# Fitting an antibody to the helical face of a CID domain

The surface covered by this antibody Fv consists of two helices and a short C-terminal tail, where hydrophobic side chains lie among charged and polar ones. It belongs to the target, a CID domain-containing protein from flowering plants (Mesangiospermae). All structures and binding effects described here are computed predictions, not laboratory measurements.

Target sequence: MNKAKQVVETWDRQFHGSPREKRLAFLYLANDILQNSRRKGSEFVGEFWKVLPDALRDVIQNGDDFARNAALRLICIE

Starting antibody: VH: QVQLQESGPGLVKPSETLSLTCTVSGFSGSIPALHWVRQAPGKGLEWLGVILSPGPTIYNTPFTSRLTISVDTSKNQFSLKLSSVTAADTAVYYCARQKEQVIEHWGQGTLVTVSS VL: EIVLTQSPDFQSVTPKEKVTITCRASQSVSSYLHWYQQKPDQSPKLLIKHASTLLSGIPSRFSGSGSGTDFTLTINSLEAEDAATYYCQQNNYLPWTFGQGTKLEIK

Computed backbone of the complex, before any changes:
Amino acid sequence: MNKAKQVVETWDRQFHGSPREKRLAFLYLANDILQNSRRKGSEFVGEFWKVLPDALRDVIQNGDDFARNAALRLICIE
Amino acid sequence: QVQLQESGPGLVKPSETLSLTCTVSGFSGSIPALHWVRQAPGKGLEWLGVILSPGPTIYNTPFTSRLTISVDTSKNQFSLKLSSVTAADTAVYYCARQKEQVIEHWGQGTLVTVSS
Amino acid sequence: EIVLTQSPDFQSVTPKEKVTITCRASQSVSSYLHWYQQKPDQSPKLLIKHASTLLSGIPSRFSGSGSGTDFTLTINSLEAEDAATYYCQQNNYLPWTFGQGTKLEIK
């Protein structure tokens, strides 16, 4: 298992194990990881795309308008 | 370079459903957020909503009961359906791509006229 | 929802003059305020993001300032090609909203 896959699987477990009000912070963490890995980082992008759509859905469906808008502004991965 | 193209019928009868498609090309990788914005003739811009492809949608409050935004990822096509239209829904409809935090790339727009 | 009120609604301006357009938000939008230009029969074009950041390719005669509730778009030494309608837009709160627009005409 490569490092990116391991990191993203750990992130995903922690996201789902966290209370609703803490889940936006995991989206910020994913963004930080993606930004910091750009020079090395197509493996992180690929691995996060396996889990981010569901995580975004959860925050947007279950969060307040602040969390929903913050998620919308964060997730623009290129 | 990213290109967006709206398409659909230019004329829709009152009470029917307005249906539009936005095709995105020249973009490799994921398309994280696609917005729909409209502009009534001679009026300002009105945000309708956004879809996070393939994720969820967010709709502007007045439209939550009538608006559906969806995506077909196999065709890289986004759709807008607005039900129960009236003359007040006559507008140019734009699809627009979010880049990072801001709507940046816009399609040319397509005029939809609601008339008997 | 956040109402953005632009001033003026219309302005007729002589080339090479300085133009100032204001946008006031009904609540603080921090720096999440953006400016678009729309020429007749064209789609909107992003000029300035986050109050003051000029997009690549936009002439340096355009500038933006402000934070919170009061924002300004400035065109220093207006060119004929700047005749357009200008919109501010906020994305600090859902729904995302636009100002009503400011139309600039050239004398």

Numbering is sequential along each chain, and antibody residues are marked heavy or light. Initially, heavy CDR-H2 rests against target Arg57 and Ile60, while CDR-H3 and light CDR-L3 gather around target Asn69, Leu72 and Arg73. Each trial mutates the current lead, the best design so far, and is judged against it.

## CDR-L3 and CDR-H2 on the two helices

Trial 1 makes light Asn92→Pro, at a residue whose backbone hydrogen-bonds to target Asn69. The result is a large predicted loss, and the complex cannot be modelled reliably. Proline restricts the backbone and lacks an amide hydrogen, so it may distort this loop.

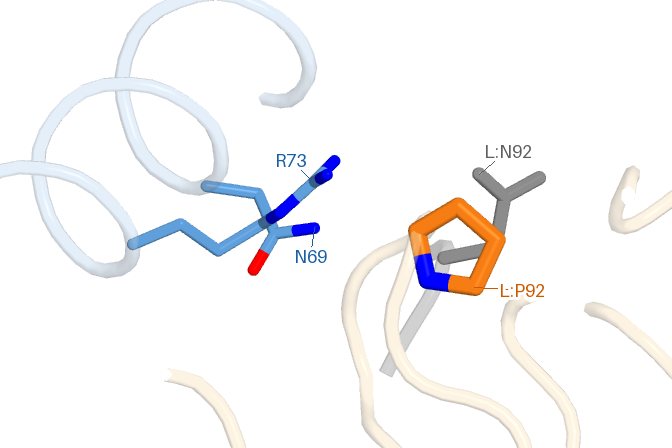
Light Asn92→Pro, with the old side chain in gray, the new one in orange, and target Asn69 and Arg73 in blue. In every panel, a dashed line is a polar contact in that particular model; the description keeps to bonds found in a majority of the models.

In trial 2, heavy Pro56→Ala trims a residue lying against target Arg57 and Ile60. This is predicted to boost binding, and the variant becomes the current lead. Alanine keeps both contacts, and light Leu94 now also reaches target Asp65. Removing the rigid ring may let the antibody settle more comfortably.

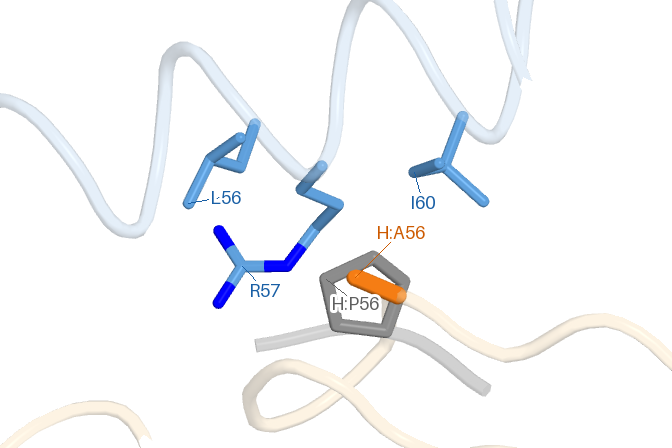
Heavy Pro56→Ala beside target Leu56, Arg57 and Ile60.

Light Leu94, which touches target Asp65, Arg68 and Asn69, is the site of trial 3: Leu94→Gln. A large predicted loss follows, with no dependable binding geometry. Although these neighbours are polar, leucine probably fits against their carbon segments better than an amide does.

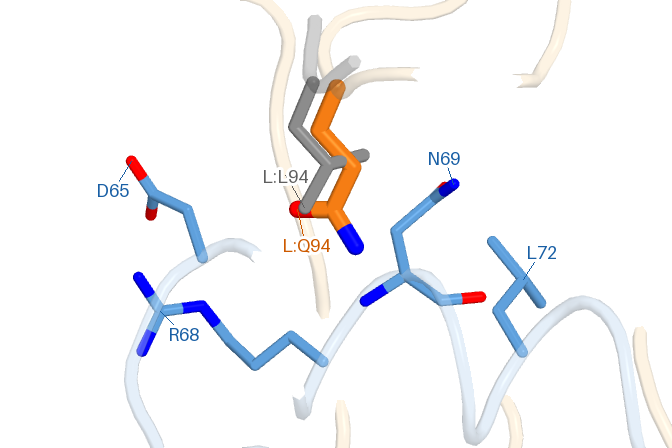
Light Leu94→Gln among target Asp65, Arg68, Asn69 and Leu72.

Trial 4 combines light Leu94→His, at that same site, with heavy Gly55→Ala, where the backbone hydrogen-bonds to target Gln61. Together they are predicted to diminish binding sharply, leaving the antibody's placement uncertain. The polar ring may fit poorly, or the added methyl may strain the heavy loop; the effects cannot be separated.

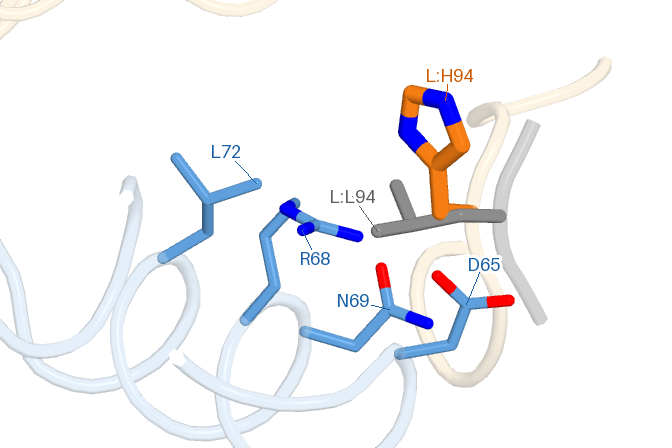
Light Leu94→His with target Asp65, Arg68, Asn69 and Leu72.

Trial 5, heavy Ile58→Leu, moves a branch in the side chain that meets target Ile60 and Arg68. Predicted binding is essentially unchanged, so isoleucine stays. Leucine touches the same residues, presumably because its size and hydrophobicity are similar.

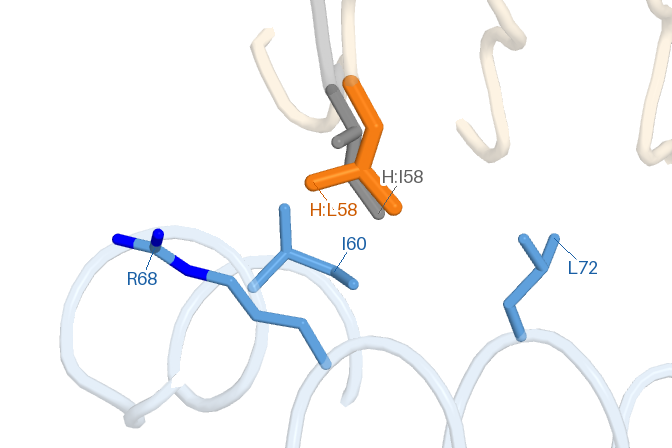
Heavy Ile58→Leu near target Ile60, Arg68 and Leu72.

Trial 6 pairs heavy Ile58→Gln with heavy Pro54→Tyr, replacing a proline whose backbone hydrogen-bonds to target Arg57. The predicted loss is large, and no convincing complex emerges. Polarity beside target Ile60, a reshaped loop, or both could be responsible.

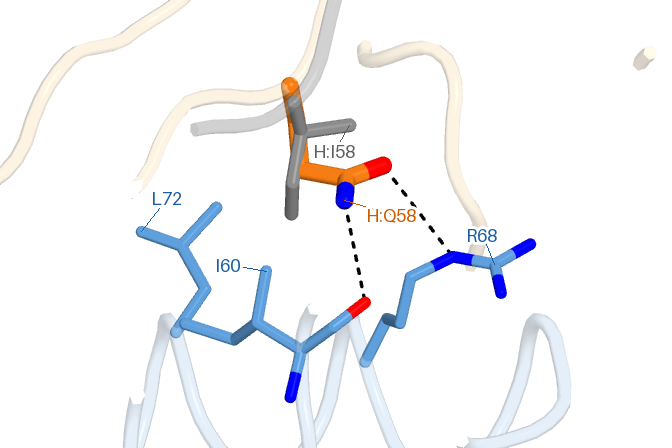
Heavy Ile58→Gln facing target Ile60, Arg68 and Leu72.

## Around target Arg73, Arg57 and Asn69

Trial 7 introduces heavy Gln101→Glu and light Asn91→Asp. The glutamine leans on target Arg73, and the asparagine's backbone hydrogen-bonds to target Asn69. The pair is predicted to diminish binding greatly. Acids near an arginine seem complementary, and without a trustworthy structure the loss remains unexplained.

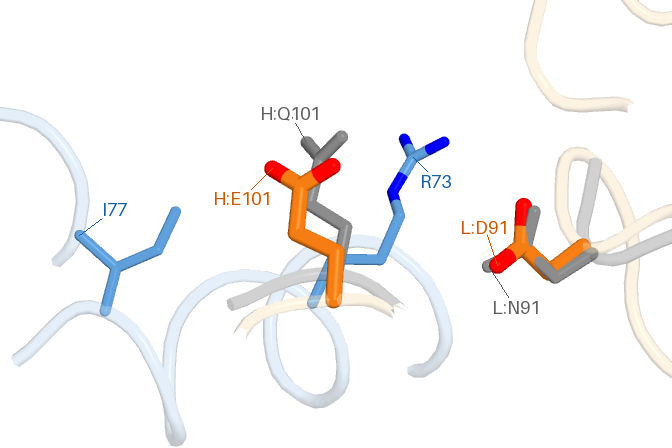
Light Asn91→Asp and heavy Gln101→Glu with target Arg73 and Ile77.

In trial 8, heavy Ala56→Arg lengthens the side chain beside target Arg57 and Ile60. It brings a large predicted loss and no well-defined complex. Crowding and repulsion from target Arg57 are both plausible causes.

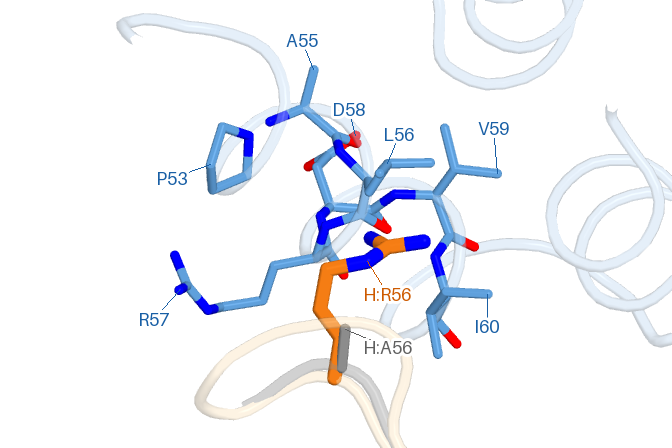
Heavy Ala56→Arg, superimposed on the earlier design's pose, near target Pro53, Arg57 and Ile60.

Trial 9 makes heavy Ser30→Ile, at a contact with target Trp49, and light Asn91→Glu, at the backbone bond to target Asn69. Predicted binding holds about level, and neither mutation is kept. Both contacts persist, and the glutamate forms a salt bridge with target Arg73. New hydrogen bonds also join light Asn92 to target Arg73 and heavy Ser53 to the backbone of target Pro53. The cost of stripping water from these polar groups may cancel their benefit.

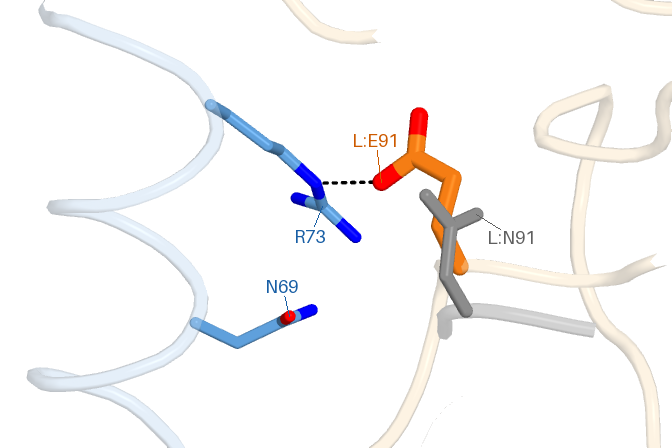
Light Asn91→Glu beside target Asn69 and Arg73.

Trial 10, light Leu94→Lys, puts a positive charge where leucine meets target Asp65, Arg68 and Asn69. A steep predicted loss results, with the binding geometry unresolved. Any attraction to the aspartate may be outweighed by poorer packing and the nearby arginine.

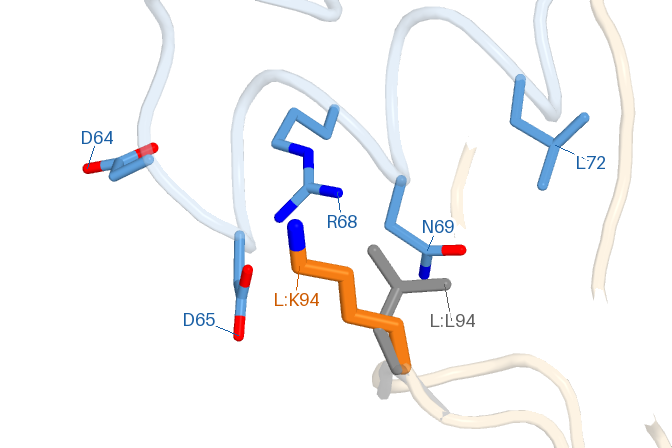
Light Leu94→Lys, superimposed on the earlier design's pose, near target Asp65, Arg68 and Asn69.

Light Trp96 hydrogen-bonds to target Asn69 and covers target Leu72. Trial 11 makes Trp96→Thr, which is predicted to diminish binding severely. No reliable complex is obtained; threonine is probably too short to do either job of the indole ring.

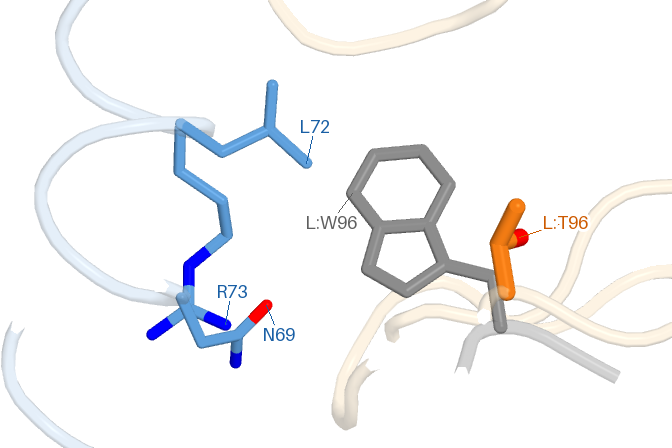
Light Trp96→Thr with target Asn69, Leu72 and Arg73.

## Across the three heavy-chain loops

Trial 12 makes heavy Ser53→Thr, where serine only grazes target Pro53 and Arg57. The outcome is a predicted gain, and the mutation joins heavy Ala56 in the current lead. Threonine rests against target Pro53, suggesting that its extra methyl supplies useful nonpolar contact with the ring.

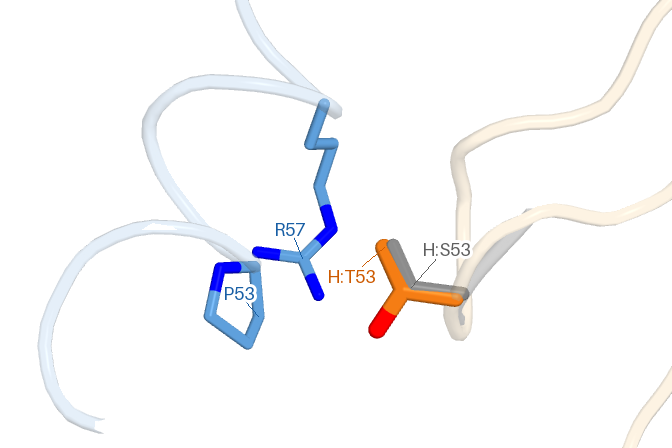
Heavy Ser53→Thr next to target Pro53 and Arg57.

Trial 13 tests heavy Gln101→Glu alone, at its contact with target Arg73. There is no appreciable predicted change, and glutamine stays. Glutamate touches the arginine without forming a salt bridge. This points toward light Asp91, or the combination, as the problem in trial 7, although the current lead has since changed.

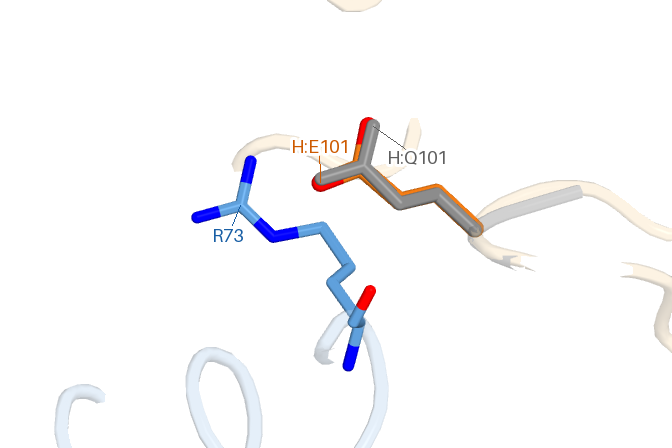
Heavy Gln101→Glu alongside target Arg73.

In trial 14, heavy Ile58→Phe brings an aromatic ring to the contact with target Ile60 and Arg68. The predicted loss is large, and the antibody has no clear placement. Since leucine is tolerated here, the site seems to require a particular size and shape as well as hydrophobicity.

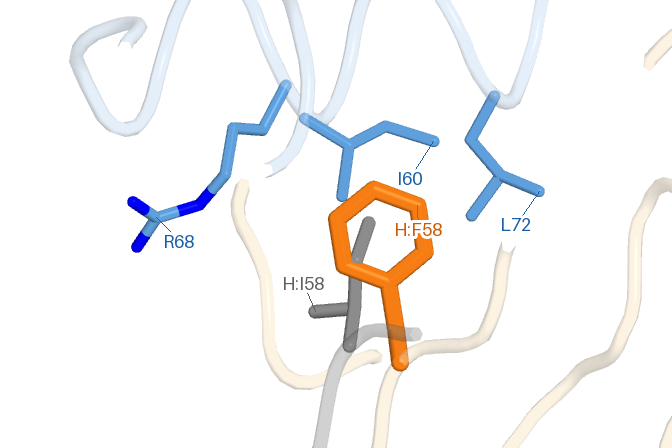
Heavy Ile58→Phe near target Ile60, Arg68 and Leu72.

Trial 15 combines heavy Ile31→Trp and heavy Gln98→Lys. The isoleucine touches only target Trp49, and the glutamine hydrogen-bonds to the backbone of target Leu72. The pair is predicted to boost binding, and both enter the current lead.

Tryptophan spreads across target Trp49, Leu52, Pro53, Leu56, Ile77 and Glu78. Lysine hydrogen-bonds to the backbones of target Leu72 and Leu74, runs along Leu72, Arg73, Ile77 and Glu78, and forms a salt bridge with Glu78. Nearby, the backbones of heavy Glu100 and Gln101 gain hydrogen bonds to target Glu78, and heavy Gln101 reaches target Ile75. The broad ring probably covers a hydrophobic patch while the amine secures the acidic tail, but neither mutation can be credited separately.

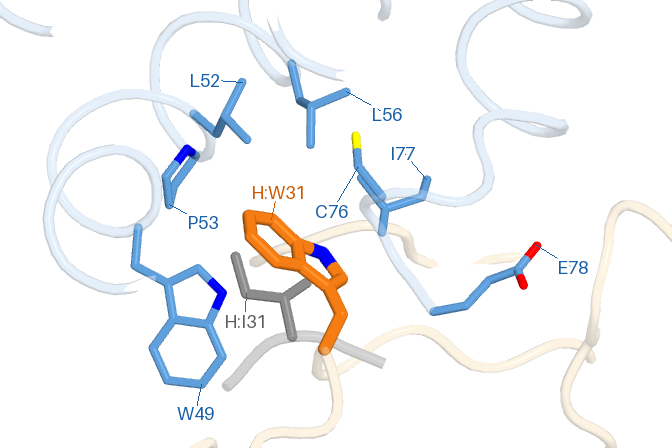
Heavy Ile31→Trp among target Trp49, Leu52, Pro53, Leu56, Ile77 and Glu78.

## Beside target Gln61 and Arg68

Trial 16 makes heavy Gly55→Asp, at the backbone hydrogen bond to target Gln61. It gives a predicted loss. Aspartate lies against target Arg57, and the Gln61 bond disappears. So do the bond from heavy Pro54 to target Arg57 and the contacts of heavy Trp31 with target Glu78 and light Leu94 with target Asp65. A side chain here may disturb a turn suited to glycine and shift the wider interface.

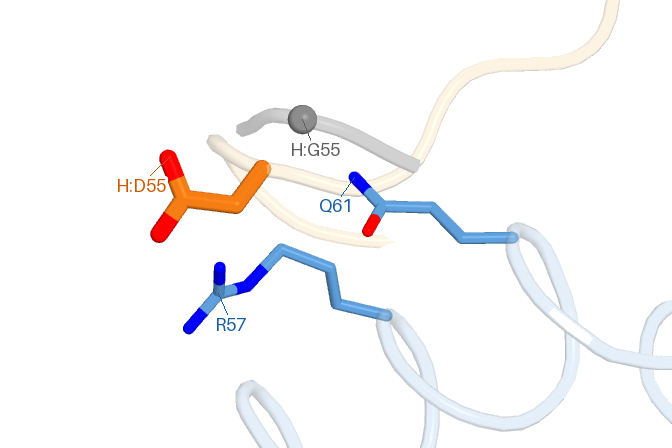
Heavy Gly55→Asp with target Arg57 and Gln61.

Trial 17 joins heavy Ile58→Leu, beside target Ile60 and Arg68, with light Leu94→Gly, which removes the side chain touching target Asp65, Arg68 and Asn69. The combination is predicted to diminish binding greatly and yields no credible complex. Because the heavy mutation is neutral in trial 5, glycine is the likelier cause, through lost packing or a looser loop.

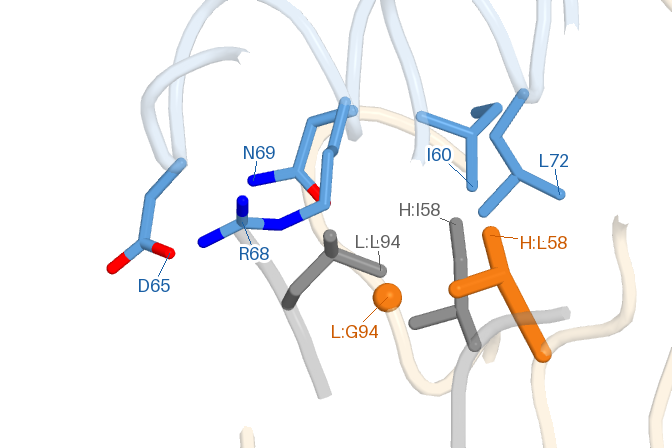
Light Leu94→Gly and heavy Ile58→Leu with target Ile60, Asp65, Arg68, Asn69 and Leu72.

## The interface as a whole

The best design comes from trial 15 and carries heavy Ile31→Trp, Ser53→Thr, Pro56→Ala and Gln98→Lys, with the light chain unchanged. It shows a large predicted gain over the start, and its interface is modelled with confidence.

Final antibody: VH: QVQLQESGPGLVKPSETLSLTCTVSGFSGSWPALHWVRQAPGKGLEWLGVILTPGATIYNTPFTSRLTISVDTSKNQFSLKLSSVTAADTAVYYCARKKEQVIEHWGQGTLVTVSS VL: EIVLTQSPDFQSVTPKEKVTITCRASQSVSSYLHWYQQKPDQSPKLLIKHASTLLSGIPSRFSGSGSGTDFTLTINSLEAEDAATYYCQQNNYLPWTFGQGTKLEIK

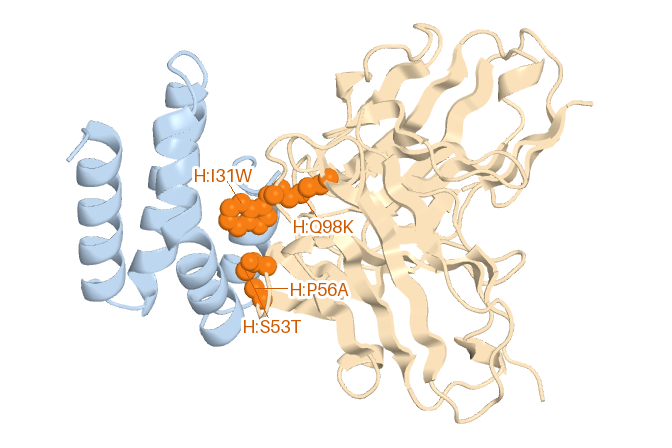
The final complex, with the target in pale blue, the antibody in pale orange, and side chains that differ from the start as orange spheres.

Against this target, the predictions favor a broad aromatic at heavy 31, over the patch around target Trp49, together with a long, positive side chain at heavy 98 reaching the tail. Along the first helix they favor a compact CDR-H2: threonine at heavy 53, glycine at 55, alanine at 56, and isoleucine or leucine at 58. Along the second, they favor keeping light Leu94 and Trp96, plus the backbone bonds from light 91 and 92 to target Asn69.

They disfavor proline at light 92, polar or charged replacements at light 94, a small residue such as threonine at light 96, aspartate at heavy 55, arginine at heavy 56 and phenylalanine at heavy 58. Adding acids near target Arg73 brings no predicted advantage, even when a salt bridge forms.